The target is a DUF2288 domain-containing protein from Gammaproteobacteria.

Target sequence: MEEALSLRDRLNLETARIGWHELERYFAGGKVIHVDAALDLVEVATTIAEDNTHRLQQWLHAKQVAQLRDETAIGWANHHPDNLWAVVVAPWVLVQERLSP

Starting nanobody, numbered sequentially along its chain: QVQLQESGGGLVQPGGSLRLSCAASGFTFSEELMYWVRQAPEKGLEWVSTILGYGRITYYADSVKGRFTVSRDNAKNTLYLQMNSLKPEDAAQYYCAKGMFILSGDPYDYRGQGTQVTVSS

The two are predicted to dock like this:
Amino acid sequence: MEEALSLRDRLNLETARIGWHELERYFAGGKVIHVDAALDLVEVATTIAEDNTHRLQQWLHAKQVAQLRDETAIGWANHHPDNLWAVVVAPWVLVQERLSP
Amino acid sequence: QVQLQESGGGLVQPGGSLRLSCAASGFTFSEELMYWVRQAPEKGLEWVSTILGYGRITYYADSVKGRFTVSRDNAKNTLYLQMNSLKPEDAAQYYCAKGMFILSGDPYDYRGQGTQVTVSS
């Protein structure tokens, strides 16, 4: 039996840690989406990639998904967190802080 | 409603200078990252420059570093782009933009009508 990878599974495999030095160029171009730590980053990425605007609007309204704010970006540039995880859904880079174990 | 209006474009010779302006209203200008983007005929939007609302940090595309300077006057709700040493490759419609609009899939969807810059001998 042969199974094709779902979009969610592919995006999960593509999710990786990112440092501010790599993220900064995408932030400069306005392409960084900040995802609340309580959300499933891969679920948000899948929703955007599937153009599910109803679900995305709910997160935007709740401020759980938003443009990365300059105040947050400055903080990351100063503190260099190691808990940032990112996945690309062109043209966007979605980023989330994950709680440390 | 967010309104952005660019001005200051025109025809210049190579090596010349222009200063673009962007009048902003309908949002708290001082709190927003502002962008300059440009579009040459039959090409996509190209990011040019970014300026943060606070701290006055600026970013530039490699193609314009050292020649272009972005600035803002938060008291006048106005964004500027000083363009020096203009090249034919800089000819484009220039837009100012604020923040991304994720629903559109276009990070620069909040932009004005633009102002044309033409560089020719």

All structures and binding changes here are computed predictions, not measurements.

## Variant 1: position 35

The nanobody's Tyr35, in CDR1, rests on target Gly30 and hydrogen-bonds to target Gln67. Is binding impaired by glutamine in place of Tyr35?

Prediction: Yes, severely, so the starting design remains the parent sequence. No reliable complex emerges. Glutamine can hydrogen-bond, but probably cannot replace the ring's broad contact.

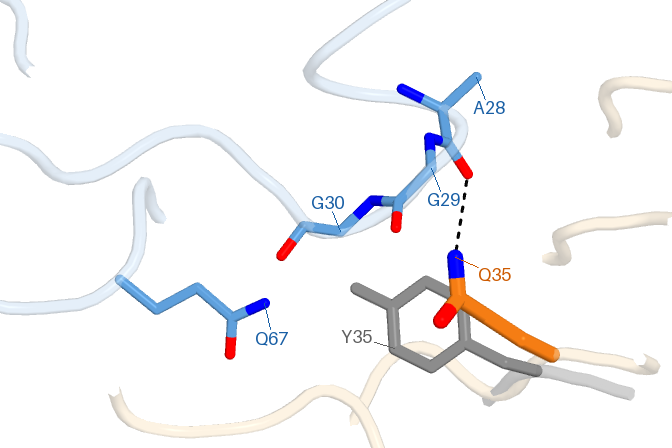
Glutamine (orange) in place of Tyr35 (gray), with target Ala28, Gly29, Gly30 and Gln67 (blue). Here and below, any dashes link polar atoms that lie close in one sampled model; the discussion ignores those that don't recur across predictions.

## Variant 2: positions 35 and 102

While Tyr35 meets target Gly30 and Gln67, CDR3's Ile102 touches target Ile33 and Ala66. Does serine in place of Tyr35, with valine in place of Ile102, improve recognition of the target?

Prediction: No, recognition worsens greatly, and the nanobody's placement is uncertain. Both side chains shrink and may lose packing, but their effects cannot be separated.

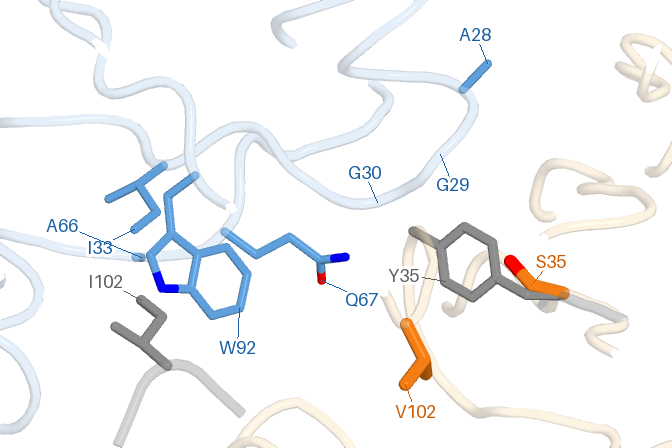
Ser35 and Val102 overlaid on the parent's pose, with target Gly30, Ile33, Ala66 and Gln67.

## Variant 3: position 50

Thr50, in CDR2, hydrogen-bonds to the backbone of target Ala28. With leucine in place of Thr50, is binding tightened or loosened?

Prediction: Much loosened, by the look of it, with no convincing bound arrangement. Leucine lacks the hydroxyl for that bond and may also crowd the target's backbone.

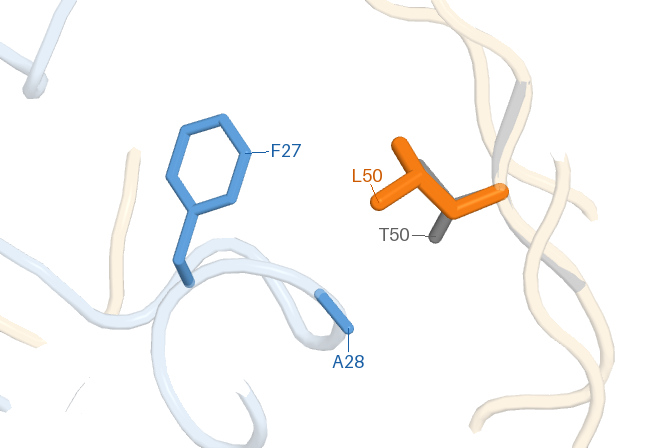
Leucine in place of Thr50, overlaid on the parent's pose, with target Phe27 and Ala28.

## Variant 4: position 53

Gly53, in CDR2, only grazes target Asp70. How does lysine in place of Gly53 look for binding?

Prediction: Promising; binding improves, and this becomes the parent sequence. Lys53 forms a salt bridge with target Glu71, lies against target Asp70 and makes a backbone hydrogen bond to it. These gains apparently outweigh repulsion from nearby target Arg69.

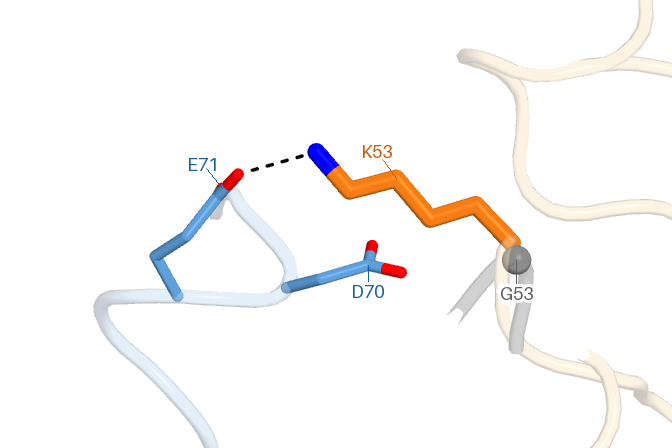
Lysine in place of Gly53, with target Asp70 and Glu71.

## Variant 5: position 35

The parent's Tyr35 still contacts target Gly30 and Gln67. Is binding impaired by alanine in place of Tyr35?

Prediction: Yes, badly impaired, and the complex cannot be modelled with confidence. A methyl group presumably leaves bare the glycine surface that the ring covers.

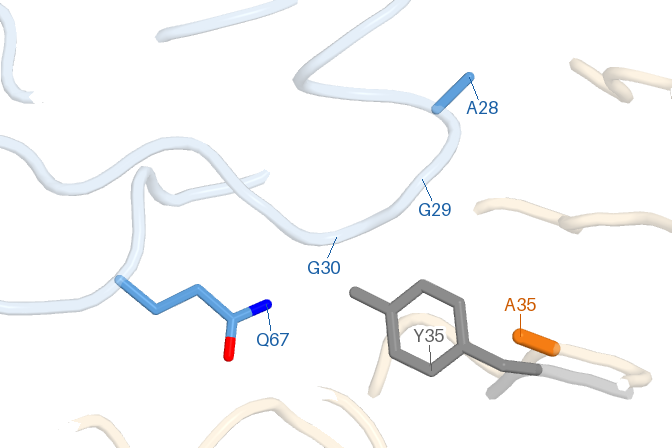
Alanine in place of Tyr35, with target Gly30 and Gln67.

## Variant 6: positions 52 and 106

CDR2's Leu52 sits against target Phe27 and Asp70, while CDR3's Asp106 brushes target Trp92. Does methionine in place of Leu52, with lysine in place of Asp106, confer improved recognition?

Prediction: No, recognition worsens sharply, leaving no dependable structure to inspect. Altered packing, the charge reversal or both could be responsible.

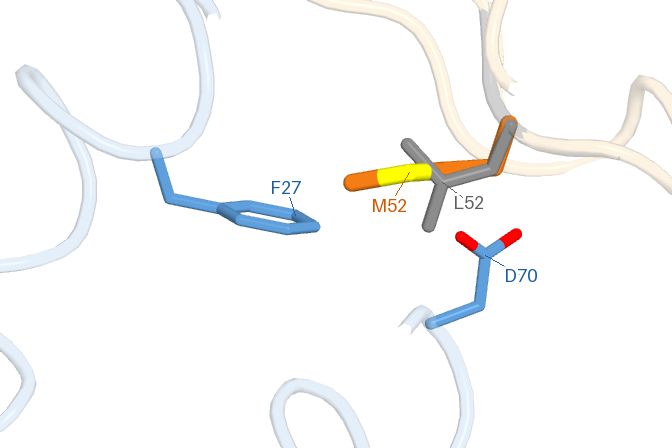
Methionine in place of Leu52, overlaid on the parent's pose, with target Phe27 and Asp70.

## Variant 7: positions 33 and 35

In CDR1, Leu33 touches target Phe27 and Asp70, and Tyr35 meets target Gly30 and Gln67. With valine in place of Leu33 and proline in place of Tyr35, is binding tightened or loosened?

Prediction: Loosened, it seems. Val33 scarcely reaches target Asp70, and Pro35 makes no lasting contact. Lost packing at either position could explain the decline.

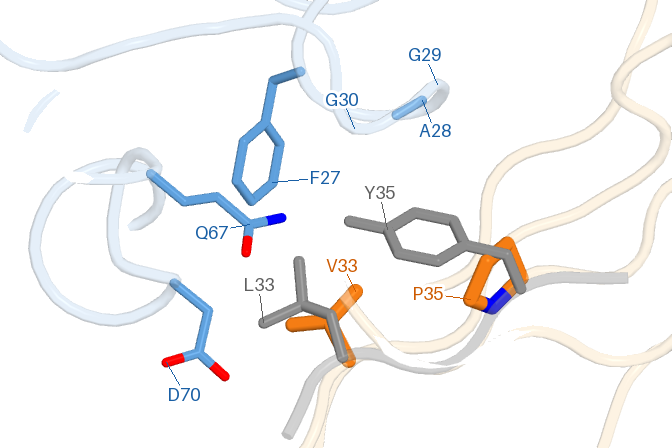
The Val33 and Pro35 mutations, with target Phe27, Gly30, Gln67 and Asp70.

## Variant 8: position 59

Tyr59, in CDR2, lies across target Glu24, Phe27 and Ala28, hydrogen-bonding to the glutamate. How does asparagine in place of Tyr59 look for binding?

Prediction: Very poor; binding deteriorates steeply, with no clear docking position. Asparagine is probably too short to cover this stretch of helix and reach the glutamate.

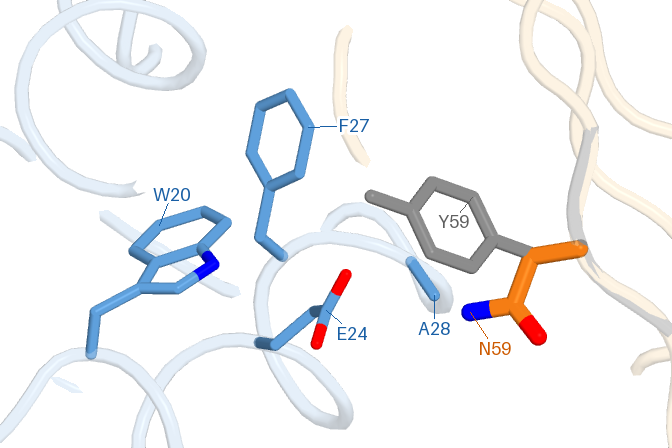
Asparagine in place of Tyr59, overlaid on the parent's pose, with target Glu24, Phe27 and Ala28.

## Variant 9: positions 52 and 102

The nanobody's Leu52 contacts target Phe27 and Asp70, and its Ile102 contacts target Ile33 and Ala66. Is binding impaired by phenylalanine in place of Leu52 together with leucine in place of Ile102?

Prediction: Yes, heavily, and no trustworthy complex results. Both positions stay hydrophobic, suggesting that shape matters at one or both.

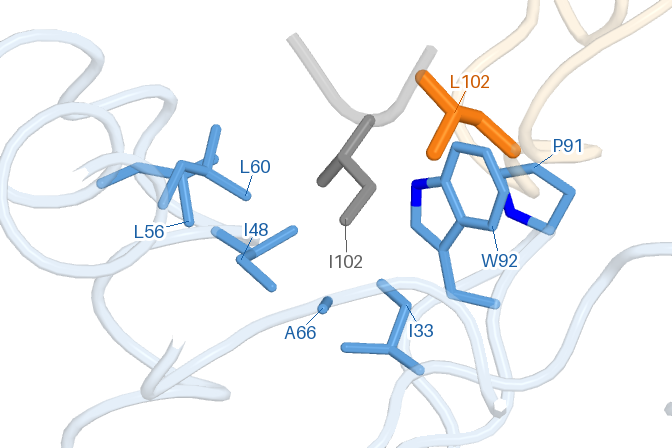
Leucine in place of Ile102, overlaid on the parent's pose, with target Ile33, Leu56, Leu60 and Ala66.

## Variant 10: position 107

Pro107, in CDR3, leans on target Trp92. Does isoleucine in place of Pro107 confer improved recognition?

Prediction: No, recognition worsens. Ile107 touches target Lys31 and Trp92, the nanobody's Phe101 gains contact with that tryptophan, and its Ser104 hydrogen-bonds to target Asp51. However, its Met100 loses target Lys31, Val32 and Ile33. Proline's rigidity may hold the loop so that Met100 seats well.

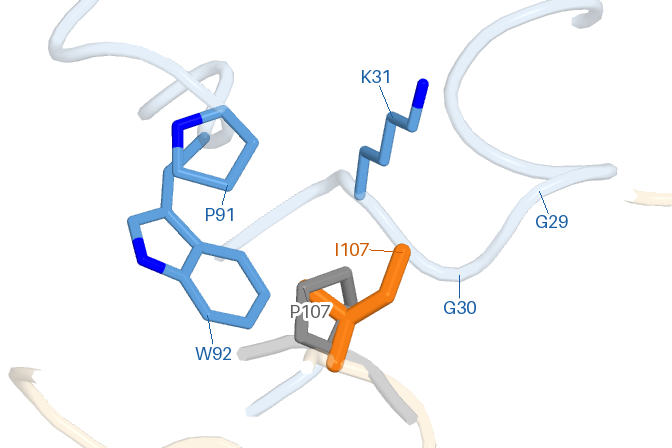
Isoleucine in place of Pro107, with target Lys31, Pro91 and Trp92.

## Variant 11: position 53

The parent's Lys53 pairs with target Glu71 and contacts target Asp70, close to target Arg69. With tyrosine in place of Lys53, is binding tightened or loosened?

Prediction: Loosened, by the look of it. Tyr53 keeps the packing and backbone hydrogen bond with target Asp70 but loses the salt bridge, which points to charge as lysine's advantage.

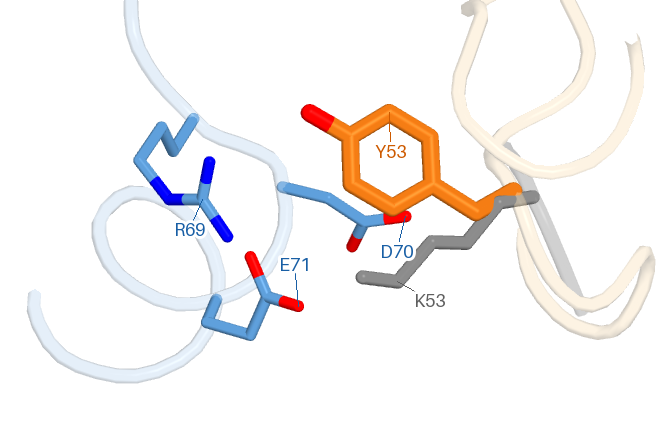
Tyrosine in place of Lys53, with target Arg69, Asp70 and Glu71.

## Variant 12: position 52

The nanobody's Leu52 nestles against target Phe27 and Asp70. How does asparagine in place of Leu52 look for binding?

Prediction: Very poor; binding deteriorates greatly. Asn52 only skims target Asp70 and Ile74. Nearby in CDR2, Lys53 loses its hold on that aspartate, and Ile57 on that isoleucine. Leucine's nonpolar bulk seems to help seat the whole loop.

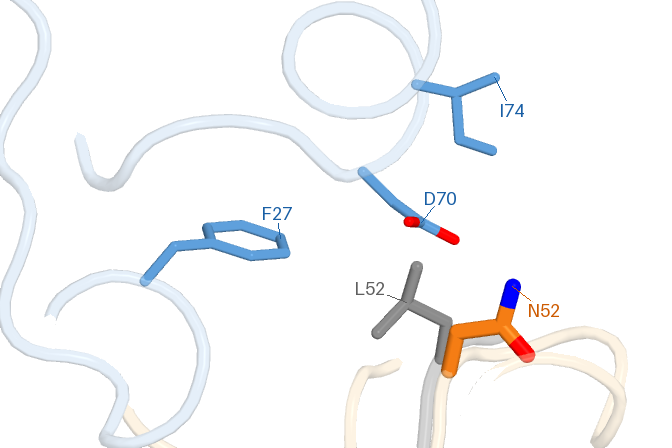
Asparagine in place of Leu52, with target Phe27, Asp70 and Ile74.

## Variant 13: position 100

Met100, in CDR3, lies among target Lys31, Val32, Ile33, Gln67 and Trp92. Is binding impaired by phenylalanine in place of Met100?

Prediction: No, it is roughly preserved, though the parent sequence keeps methionine. Phe100 retains target Ile33, Gln67 and Trp92, while the nanobody's Ile102 loses target Ala66. The ring's hydrophobic bulk may offset the lost contacts.

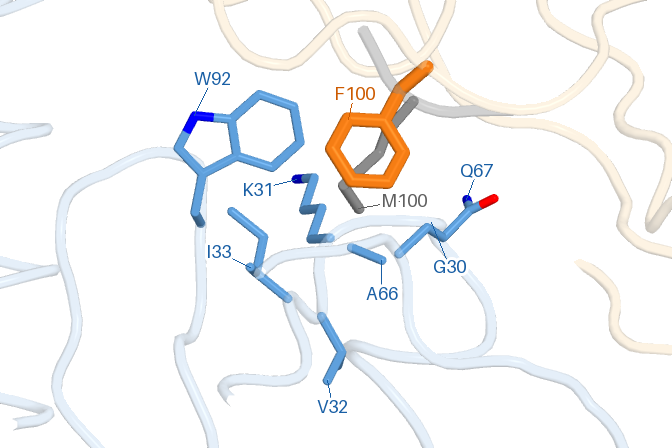
Phenylalanine in place of Met100, with target Lys31, Val32, Ile33, Gln67 and Trp92.

## Variant 14: position 33

CDR1's Leu33 rests against target Phe27 and Asp70. Does arginine in place of Leu33 confer improved recognition?

Prediction: Yes, recognition improves greatly, and Arg33 joins the parent sequence. It keeps both contacts, adding a salt bridge to target Asp70 and a hydrogen bond to the backbone of target Leu68. Arginine likely suits this mixed surface because its stem packs while its charged tip finds polar partners. The gain comes despite Tyr35 losing its bond to target Gln67, Lys53 its packing against target Asp70, and Met100 its contact with target Val32.

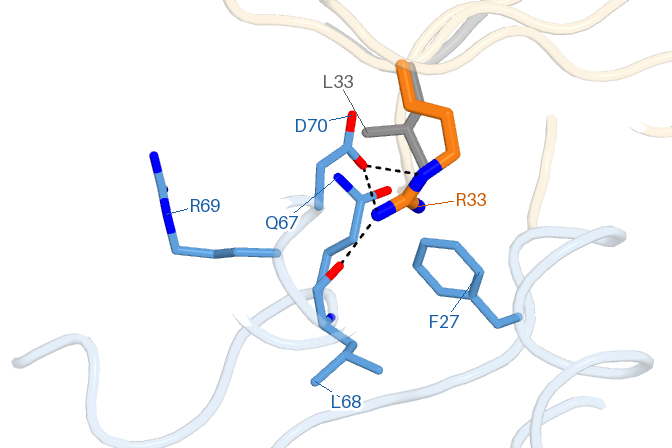
Arginine in place of Leu33, with target Phe27, Leu68 and Asp70.

## Variant 15: positions 101 and 109

In CDR3, Phe101 hardly meets target Trp92, and Asp109 has no consistent target contact. With aspartate in place of Phe101 and glycine in place of Asp109, is binding tightened or loosened?

Prediction: Tightened, apparently, and both mutations enter the parent sequence. Neither position gains contacts, so no direct interaction explains this. Elsewhere, Arg33 now touches target Gln67 and Ile102 reaches target Leu56, perhaps because one or both mutations adjust the loop.

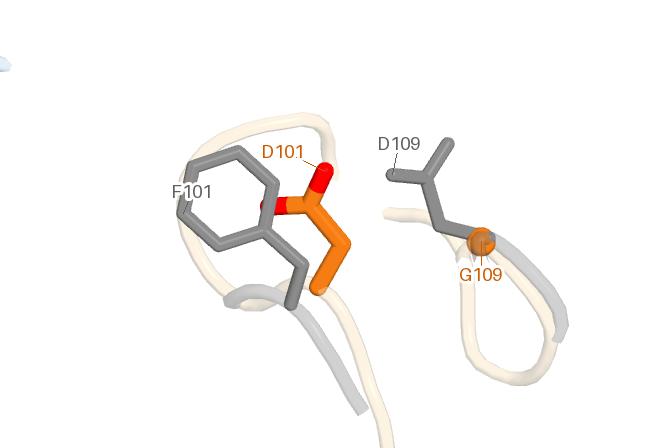
The Asp101 and Gly109 mutations, with no target residue close enough to draw.

## Variant 16: positions 33 and 59

The parent's Arg33 engages target Phe27, Gln67, Leu68 and Asp70, while its Tyr59 covers target Glu24, Phe27 and Ala28. How does tyrosine in place of Arg33, with glutamate in place of Tyr59, look for binding?

Prediction: Very poor; binding deteriorates drastically, with no credible bound structure. Tyrosine cannot keep the salt bridge, and glutamate may repel target Glu24, but neither mutation is tested alone.

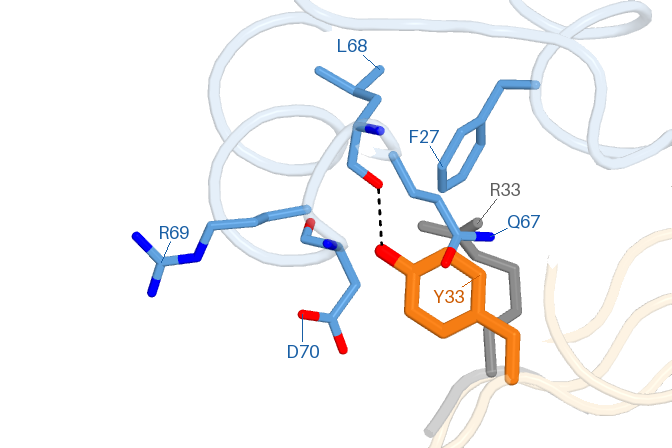
Tyrosine in place of Arg33, with target Phe27, Gln67, Leu68 and Asp70.

## What the target wants

The best design carries Arg33, Lys53, Asp101 and Gly109, and is predicted to bind far better than the starting nanobody.

Final sequence: QVQLQESGGGLVQPGGSLRLSCAASGFTFSEERMYWVRQAPEKGLEWVSTILKYGRITYYADSVKGRFTVSRDNAKNTLYLQMNSLKPEDAAQYYCAKGMDILSGDPYGYRGQGTQVTVSS

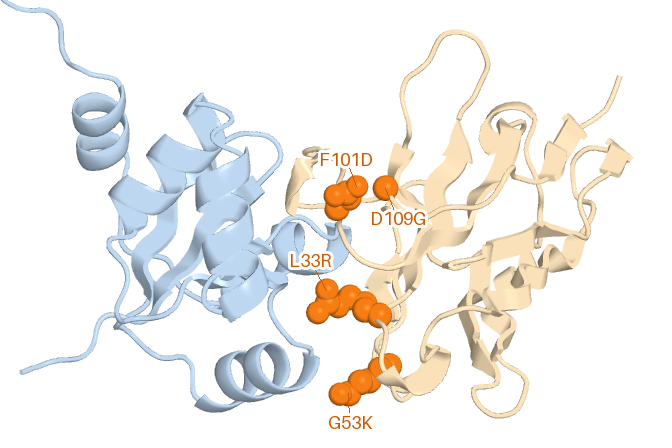
The final complex, with the target pale blue, the nanobody pale orange and side chains that differ from the start as orange spheres.

The predictions favor long, positive side chains facing target Asp70 and Glu71: arginine at nanobody position 33 and lysine at 53. Around target Glu24 to Gly30, they favor keeping the nanobody's aromatic Tyr35 and Tyr59, its small hydrogen-bonding Thr50 and its nonpolar Leu52. Tyr35 probably matters more for its ring than for its hydrogen bond, which the best design lacks.

In CDR3, the modelled interface relies on hydrophobic Met100, Ile102, Leu103 and Pro107, which together cover target Ile33, Leu56, Leu60 and Trp92. Phenylalanine is tolerated at position 100, and Asp101 and Gly109 are supported only as a pair.

The predictions argue against shrinking either tyrosine, putting leucine at 50, making 52 polar, removing the charge at 53 or trading Pro107 for isoleucine.